# Interface mutations in a minibinder against RsfS

The target was the ribosomal silencing factor RsfS from Clostridia.

Target sequence: MDAMKAAKIAQEALEDKLGQDIRVLDLRGLSNIADCFVIASGNNVNHLRGMADEIVRKLTLEDVKLHHSEGYSGATWILLDFGNLLIHLFNKEQRDFYGLDHVWSDAKDVK

Starting binder sequence: RRRILEVEIEVDEDSDSNDFVVRMLKKLAELIQDRFNRGEISEDVAESLLAIIKFLMEKLKRRSGIKLTLNVNFKEVEQ

Computed backbone of the complex, before any changes:
């Protein structure tokens, strides 16, 4: 599946779980690590886990398999690796307080 | 007693230091160092964020051949 199509499915999952500040970044021409990043915030660890679980559930139904995850257990940042798509889920309080959005400041958003 | 964190990402001489993810990881390393040293994140949180850096470095190497070295040092400081 095209990574941008997978990113839209992930965005729908995030919207269904009331994810906040959802961004889709096109990395083609910027880095070969992936084609796309999807970024969102949640209110707490359980919210982040619920968003991660729904993304994995929806993408698995489309035969897009999770390759790896980091930070699921209690992290400020959950990373989901779907190959050409990377999902980044942040605790909103820590994202805002620590200025984590500065990390992406050179990125170009996709609509 | 009190600990400070030093984090540095070195880019191999032959690697693309302008890659978006390379620049992102350098910014993240600085963020982790600054917040830890200000007492704003715990060592556990810092370690979790460093684990994400390590994963992204490994993936970047596999996908792009870009070689990065992560240098992490927790130092005790006297009063």
């Amino acid at each position: 599946m095209d990574a941008m199509k997978a990113a839209k499915i992930a965005q729908e999952a995030l919207e269904d779980k009331l994810g906040q500040d959802i961004r889709v970044l096109d990395l083609r021409g910027l880095s070969n690590i992936a084609d796309c990043f999807v970024i969102a915030s949640g209110n707490n660890v359980n919210h982040l886990r619920g968003m991660a679980d729904e993304i994995v559930r929806k993408l698995t139904l489309e035969d897009v398999k999770l390759h790896h995850s980091e930070g699921y257990s209690g992290a400020t940042w959950i990373l989901l690796d779907f190959g050409n798509l990377l999902i980044h889920l942040f605790n909103k309080e820590q994202r805002d307080f620590y200025g984590l959005d500065h990390v992406w400041s050179d990125a170009k958003d996709v609509k | 007693r009190r600990r400070i964190l030093e984090v540095e990402i070195e880019v191999d001489e032959d690697s693309d230091s302008n890659d978006f993810v390379v620049r992102m990881l350098k910014k993240l390393a600085e963020l982790i160092q600054d917040r830890f040293n200000r007492g704003e994140i715990s060592e556990d949180v810092a370690e979790s964020l460093l684990a994400i850096i390590k994963f992204l470095m490994e993936k970047l190497k596999r996908r792009s051949g870009i070689k990065l070295t992560l240098n992490v040092n927790f130092k005790e400081v006297e009063q």

All structures and binding outcomes described here came from prediction, and none was measured.

## The rim of the interface

Round 1 introduced D19A and S64A into the starting binder and was predicted to weaken binding. The binder's loop residue Asp19 had hydrogen-bonded to target Ser31, whereas alanine held no steady contact. Ala64, in helix 2, rested against target Asn32. Binder Asn18 picked up hydrogen bonds nearby, but these apparently did not offset the losses, which included bonds from binder Phe20 and Arg63 to the target backbone.

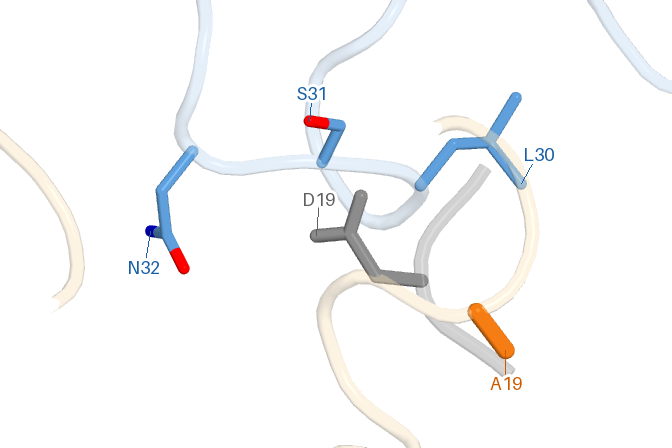
D19A beside target Leu30, Ser31 and Asn32, with the old side chain in gray, the new one in orange and target residues in blue. In every panel, a dashed line is a polar contact in that particular model; only those that persist from model to model count as bonds in the text.

In round 2, K27S and V45Y were predicted to be tolerated, and the starting design was retained. Shortening Lys27 in helix 1 removed a hydrogen bond to target Ser105 and a salt bridge to Asp106. In helix 2, Tyr45 reached further than valine, lying against target Thr76 and hydrogen-bonding to Gln94. The gain and the loss may have cancelled.

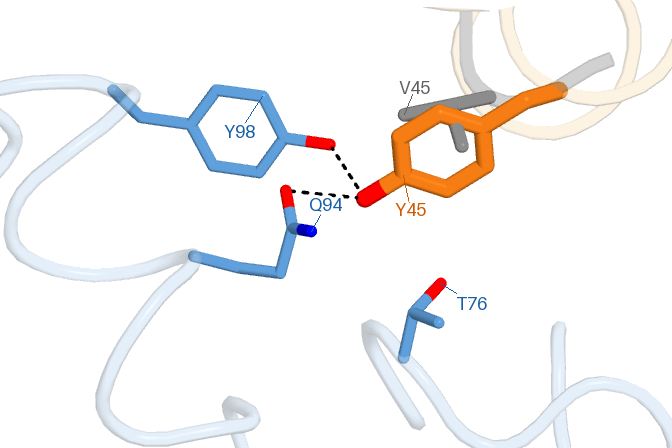
V45Y with target Thr76, Gln94 and Tyr98.

Round 3 combined D19W, I41L and K59Q, and computed binding went down sharply. Lys59 in helix 2 had formed a salt bridge with target Asp81 and touched Leu86; neutral glutamine did neither, although it bonded to the target backbone. In the binder's loops, Trp19 and Leu41 lost the contacts with target Ser31 and Tyr98, respectively. The binder also shifted on the target, and no single mutation could be blamed.

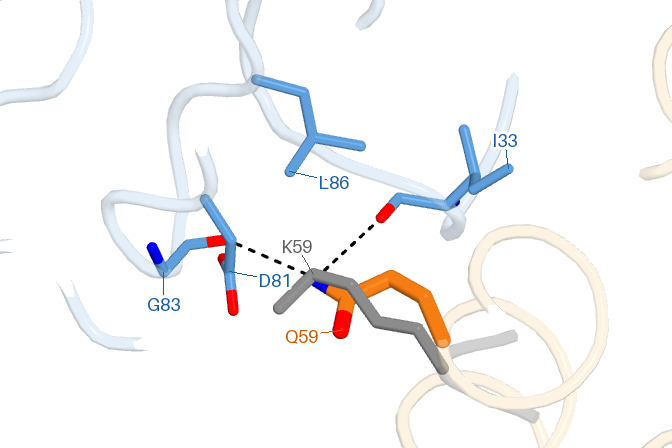
K59Q among target Ile33, Asp81, Gly83 and Leu86.

Round 4, with D19N and R63Y, was predicted to be severely damaging. The binder could no longer be placed reliably, so its new contacts were unknown. Arg63 in helix 2 had hydrogen-bonded to target Asn84 and the backbone of Ile33 and Gly83. Tyrosine cannot reproduce arginine's spread of hydrogen-bond donors, a plausible cause, though the change at binder position 19 may have contributed.

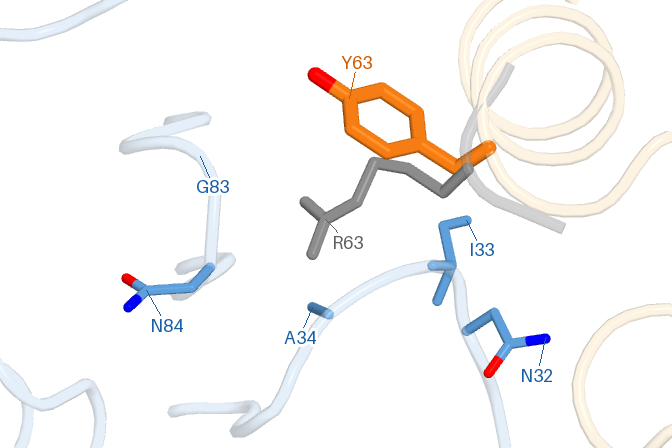
R63Y near target Asn32, Ile33, Gly83 and Asn84.

## The helix faces around target Trp77

Round 5 paired M24F with V45W and was predicted to impair binding. Met24 in helix 1 had lain among target Phe37, Val103 and Trp104. Phenylalanine exchanged the Phe37 contact for one with target Trp77, suggesting that a rigid ring fitted this hydrophobic site differently from flexible methionine. Binder Trp45 added packing against target Thr76 and Gln94, but the pair was discarded.

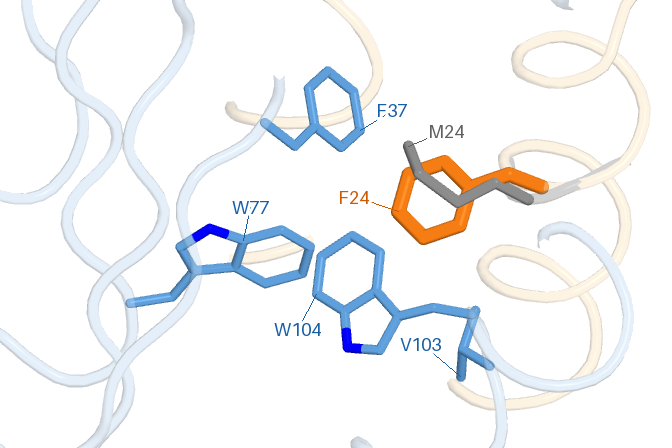
M24F among target Phe37, Trp77, Val103 and Trp104.

In round 6, R35M and F55Y were predicted to strengthen binding, giving a new best design so far. Tyr55 in helix 2 preserved the ring's contacts with target His68, Glu70, Leu79 and Asp81 and added a hydrogen bond to Asp81, whose carboxylate is a natural partner for a hydroxyl. Met35 in helix 1 stayed against target Tyr98 without arginine's bond to its backbone. The new hydrogen bond was an appealing explanation, but neither mutation was tested alone.

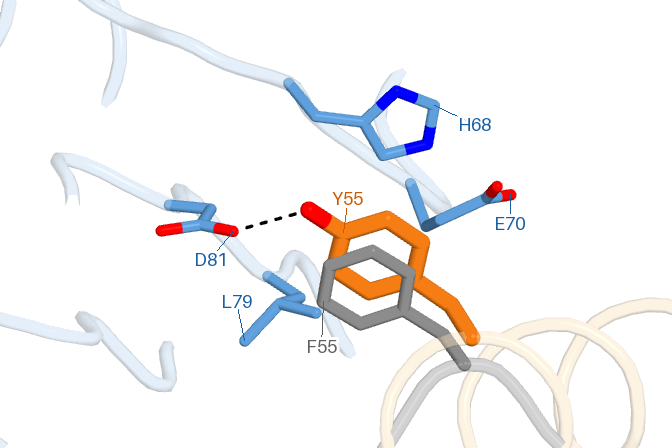
F55Y with target His68, Glu70, Leu79 and Asp81.

Round 7 added L31I and V45Q to that design, and computed binding went up, so both were carried forward. Leu31 in helix 1 had by then touched only target Tyr98, while isoleucine also reached Leu100. Binder Met35 gained a contact with target Gln94. Because Gln45 had no lasting partner on the target, better hydrophobic packing at position 31 seemed the likelier contributor, although glutamine also suits a helix better than valine does.

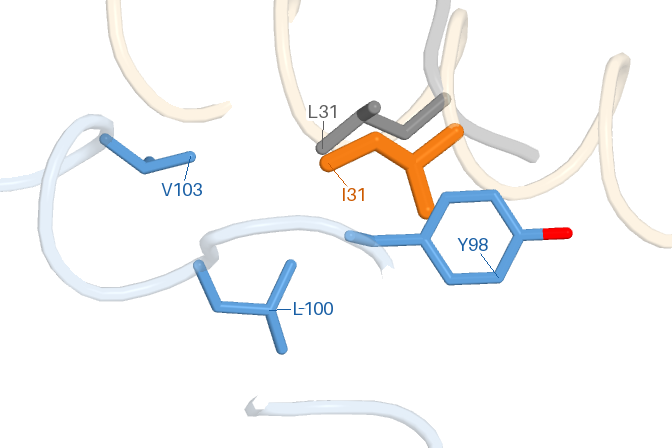
L31I beside target Tyr98, Leu100 and Val103.

Round 8 brought in V21A, A51K and I52T, which were predicted to stabilize the complex and became part of the best design so far. Lys51 in helix 2 lay against target Glu70, which alanine had only grazed, placing a positive side chain by an acidic one. The smaller Thr52 retained target Glu70, Trp77 and Leu79, and Ala21 in helix 1 retained target Ile33. Binder Phe20 newly reached target Phe37 and Val103, so the smaller residues may have let the helices settle differently.

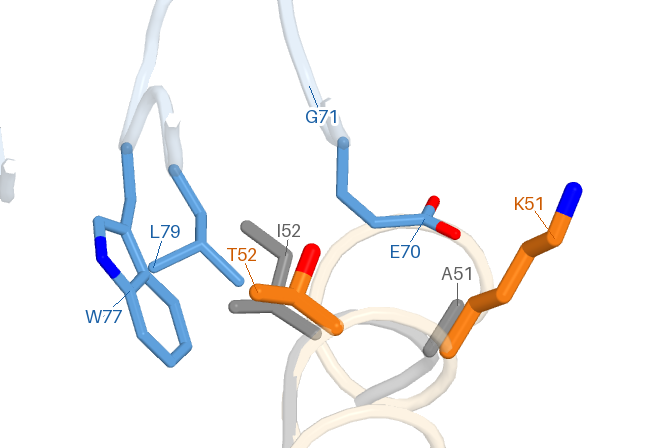
I52T and A51K near target Glu70, Gly71, Trp77 and Leu79.

## The patches around target Asp96 and Ile33

In round 9, R38E, E40R and K51G left computed binding essentially unchanged and were not kept. The salt bridge to target Asp96 passed from binder position 38 in helix 1 to Arg40 in the adjoining loop, so the charge swap probably preserved the overall balance. Binder Gly51 gave up most of the contact with target Glu70, with no net cost in this combination.

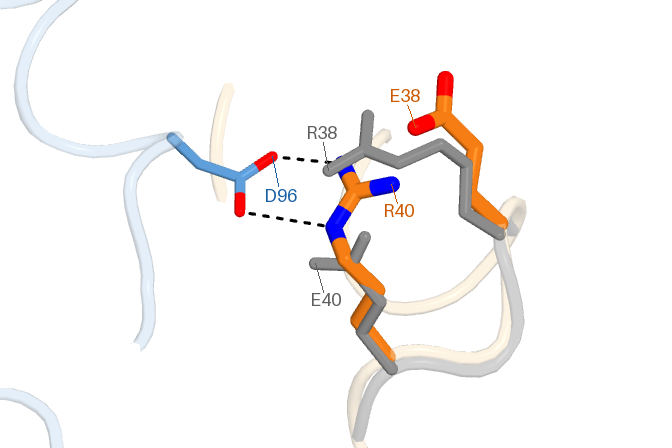
E40R and R38E beside target Asp96.

Round 10 tested M35L, R38M and L56Y, which were predicted to destabilize the complex greatly. Leu56 in helix 2 had sat against target Ile33, Trp77 and Leu79. Tyrosine left Trp77, extended to target Phe37 and Leu86, and hydrogen-bonded to His88. Binder Met38 lost the salt bridge to target Asp96, and Leu35 moved onto target Tyr98. Extra bulk in the hydrophobic center, the missing charge pair, or both may have outweighed the added contacts.

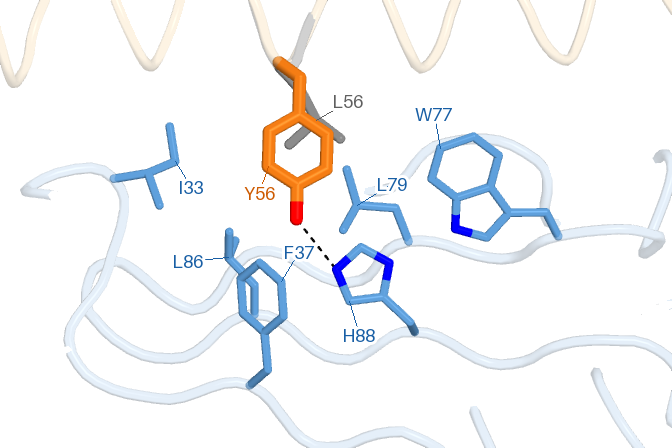
L56Y among target Ile33, Phe37, Trp77, Leu79, Leu86 and His88.

With E40P, L60I and R63H in round 11, computed binding fell steeply. Binder Arg63 had been hydrogen-bonded to target Asn84 and the backbone of Asn32 and Gly83, whereas the shorter histidine merely leaned on Asn32. Binder Ile60 still met target Ile33, and Pro40 removed a negative charge near target Asp96. Together with round 4, this pointed to the arginine's hydrogen bonds as important, although it was never mutated alone.

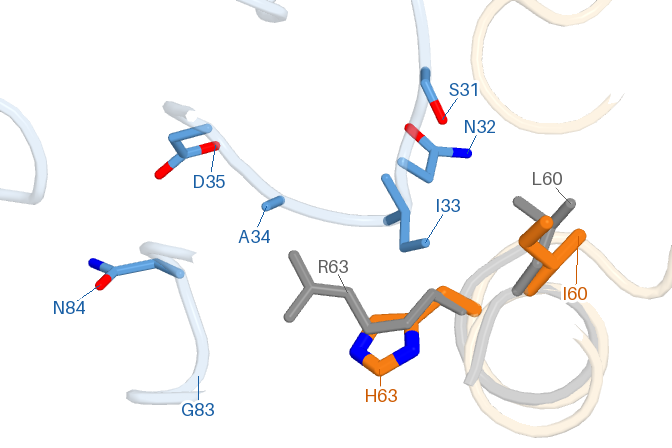
R63H and L60I near target Asn32, Ile33, Gly83 and Asn84.

## Helix 1 and its neighbors on helix 2

Round 12 made F20Y and L49V and was predicted to weaken binding. Phe20, at the start of helix 1, had nestled in a largely hydrophobic patch of the target. Tyrosine gained a hydrogen bond to target Asp106 but lost Leu27, Phe37, Val103 and Ala107, suggesting that accommodating the hydroxyl displaced the ring. In helix 2, the shorter Val49 kept target Trp77 but no longer reached Thr76.

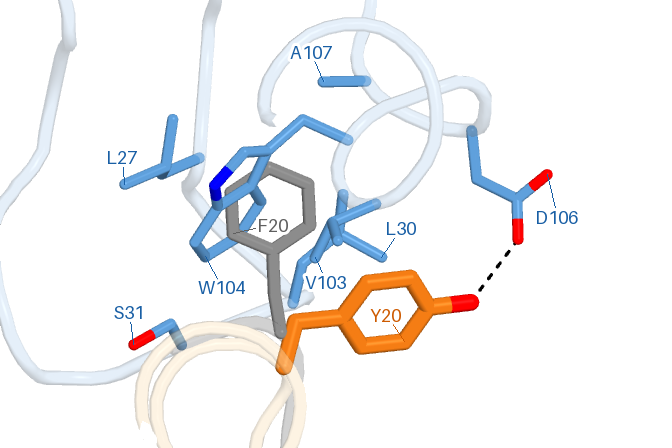
F20Y with target Leu27, Leu30, Val103, Trp104, Asp106 and Ala107.

The helix 1 mutations of round 13, A21T and K27L, were predicted to be tolerated, and the best design so far stayed the same. Thr21 added a hydrogen bond to target Ser31. Leu27 remained against target Leu100 but lost Gly99 and Val103. As in round 2, the binder's lysine appeared replaceable, though in both cases a hydrogen bond from the accompanying mutation could have masked a cost.

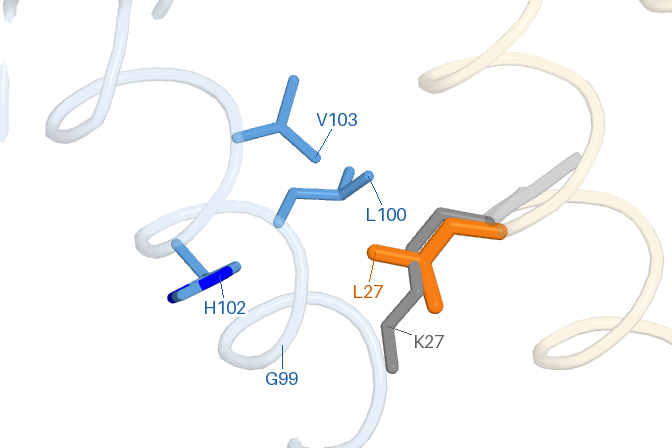
K27L beside target Gly99, Leu100, His102 and Val103.

In round 14, M35Q and R38A were predicted to impair binding. Binder Met35 had spread across target Gln94, Asp96 and Phe97, while glutamine offered only a hydrogen bond to Gln94. Binder Ala38 could not replace the salt bridge to Asp96. At the other end of helix 1, Phe20 lost part of its hydrophobic packing, so the pair may have loosened the helix along its length.

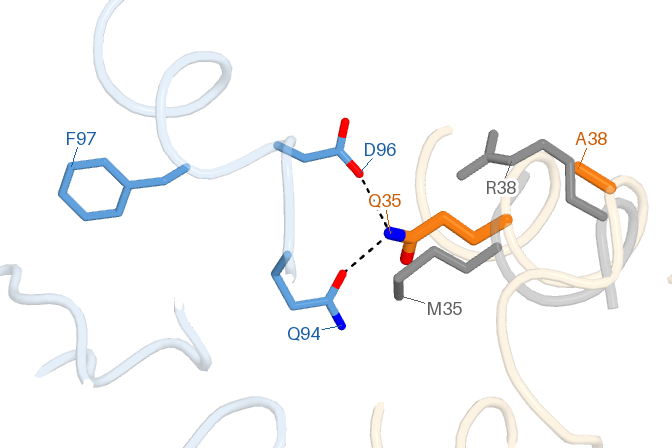
M35Q and R38A with target Gln94, Asp96 and Phe97.

Round 15 combined L28R, L49I and I53V and was predicted to be damaging. Leu28 in helix 1 had contacted target Trp77, Phe97 and Leu100. Arginine lost Phe97, as did neighboring binder Ile31. The conservative helix 2 replacements both stayed against target Trp77, making a charge in hydrophobic surroundings the more probable cause.

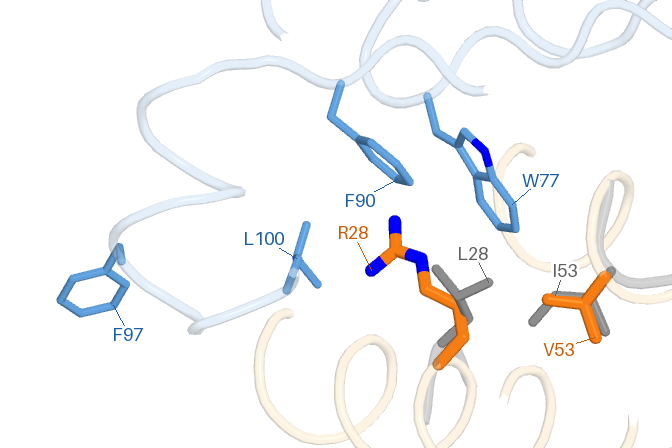
L28R and I53V among target Trp77, Phe90, Phe97 and Leu100.

Round 16 introduced M24K and T52D, and computed binding went down. Binder Lys24 formed a salt bridge with target Asp106 and a hydrogen bond to the Val103 backbone, but gave up methionine's contact with target Phe37. Binder Asp52 lost target Leu79 and put a negative charge close to Glu70. Repulsion and poorer hydrophobic packing, including that of binder Phe20, probably outweighed the polar gains.

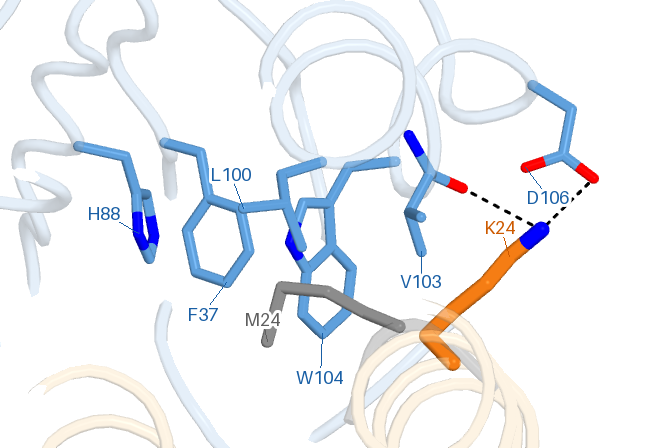
M24K near target Phe37, Val103, Trp104 and Asp106.

In round 17, F20Y, I53A and S64R were predicted to weaken binding greatly. Binder Tyr20 again bonded to target Asp106 while losing Leu27, Phe37 and Val103. In helix 2, Ala53 still touched target Trp77, and Arg64 rested on target Asn32. The contacts did not explain why the drop was larger than in round 12.

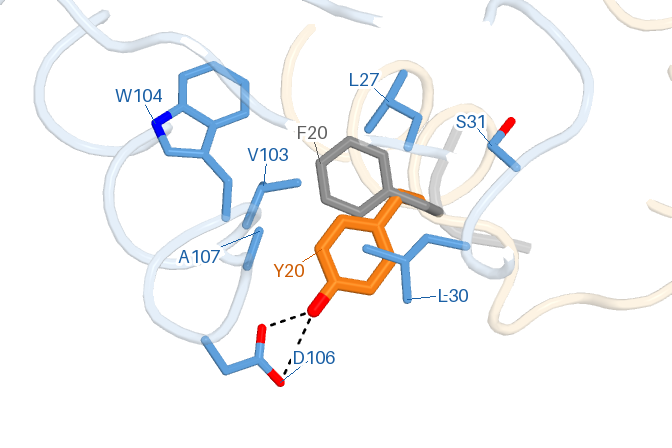
F20Y beside target Leu27, Leu30, Ser31, Val103, Trp104 and Asp106.

Round 18 paired M24R with Y55H and was predicted to destabilize the complex. Binder Arg24 hydrogen-bonded to the backbone of target Val103 but, like phenylalanine and lysine before it, failed to contact target Phe37. Binder His55 kept a hydrogen bond to target Asp81, although its smaller ring no longer packed against Glu70 or Asp81. Either loss could have mattered, as could the broken backbone bond between binder Phe20 and target Leu30.

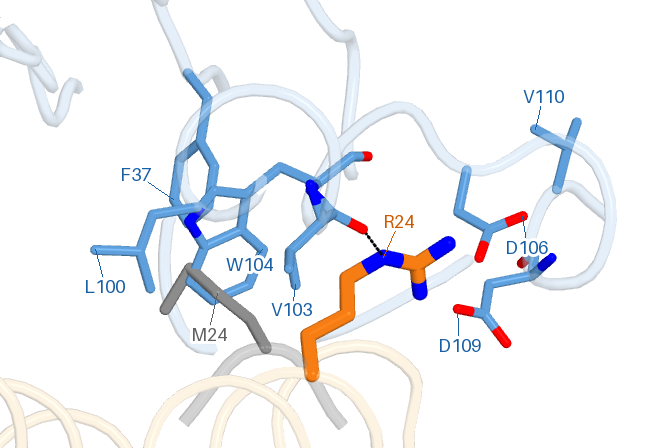
M24R with target Phe37, Leu100, Val103, Trp104 and Asp106.

Round 19 placed F20D, L28H and I31Y in helix 1 and was predicted to impair binding severely. Asp20 kept the backbone bond to target Leu30 but packed only against Leu30 and Trp104. Binder His28 and Tyr31 both reached target Tyr98, while binder Arg23 lost its salt bridge to target Asp106. Replacing a large nonpolar ring with a small acid was likely costly, though its effect could not be separated from the others.

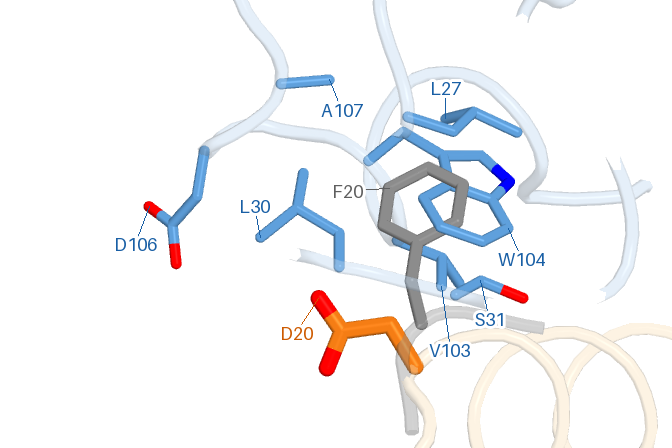
F20D among target Leu27, Leu30, Val103, Trp104, Asp106 and Ala107.

## The complete interface

The best design overall came from round 8 and carried V21A, L31I, R35M, V45Q, A51K, I52T and F55Y. It was predicted to bind far better than the starting design, and its interface was modelled with confidence.

Final binder sequence: RRRILEVEIEVDEDSDSNDFAVRMLKKLAEIIQDMFNRGEISEDQAESLLKTIKYLMEKLKRRSGIKLTLNVNFKEVEQ

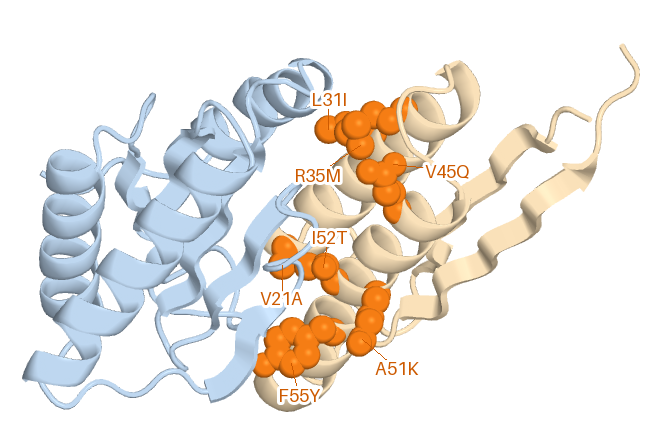
The final complex, with the target in pale blue, the binder in pale orange and side chains that differ from the start as orange spheres.

Because mutations were always made in groups, the preferences at individual positions remained inferences. On binder helix 1, the predictions favored nonpolar side chains: Phe20 against target Leu27, Leu30, Phe37 and Val103; flexible Met24 reaching target Phe37 and Trp104; and Leu28, Ile31 and Met35 covering the target surface from Gln94 to Leu100. On helix 2, they favored small or medium side chains around target Trp77, namely Leu49, Thr52, Ile53 and Leu56.

Around this center, the predictions favored well-matched polar groups. Binder Tyr55 and Lys59 engaged target Asp81, and binder Arg63 bonded to target Asn84 and nearby backbone. Binder Asp19 paired with target Ser31, and an arginine at binder position 38 or 40 met target Asp96. Binder positions 21, 27, 45 and 51 appeared more permissive.

The predictions disfavored designs that put a charge at binder position 20, 24 or 28, a tyrosine at 20 or 56, a ring at 24, or an acid beside target Glu70, as well as those that replaced binder Asp19, Lys59 or Arg63. A new hydrogen bond accompanied better computed binding when the existing packing survived, as with Tyr55, but not when packing was given up for it, as with Tyr20, Lys24 and Gln35.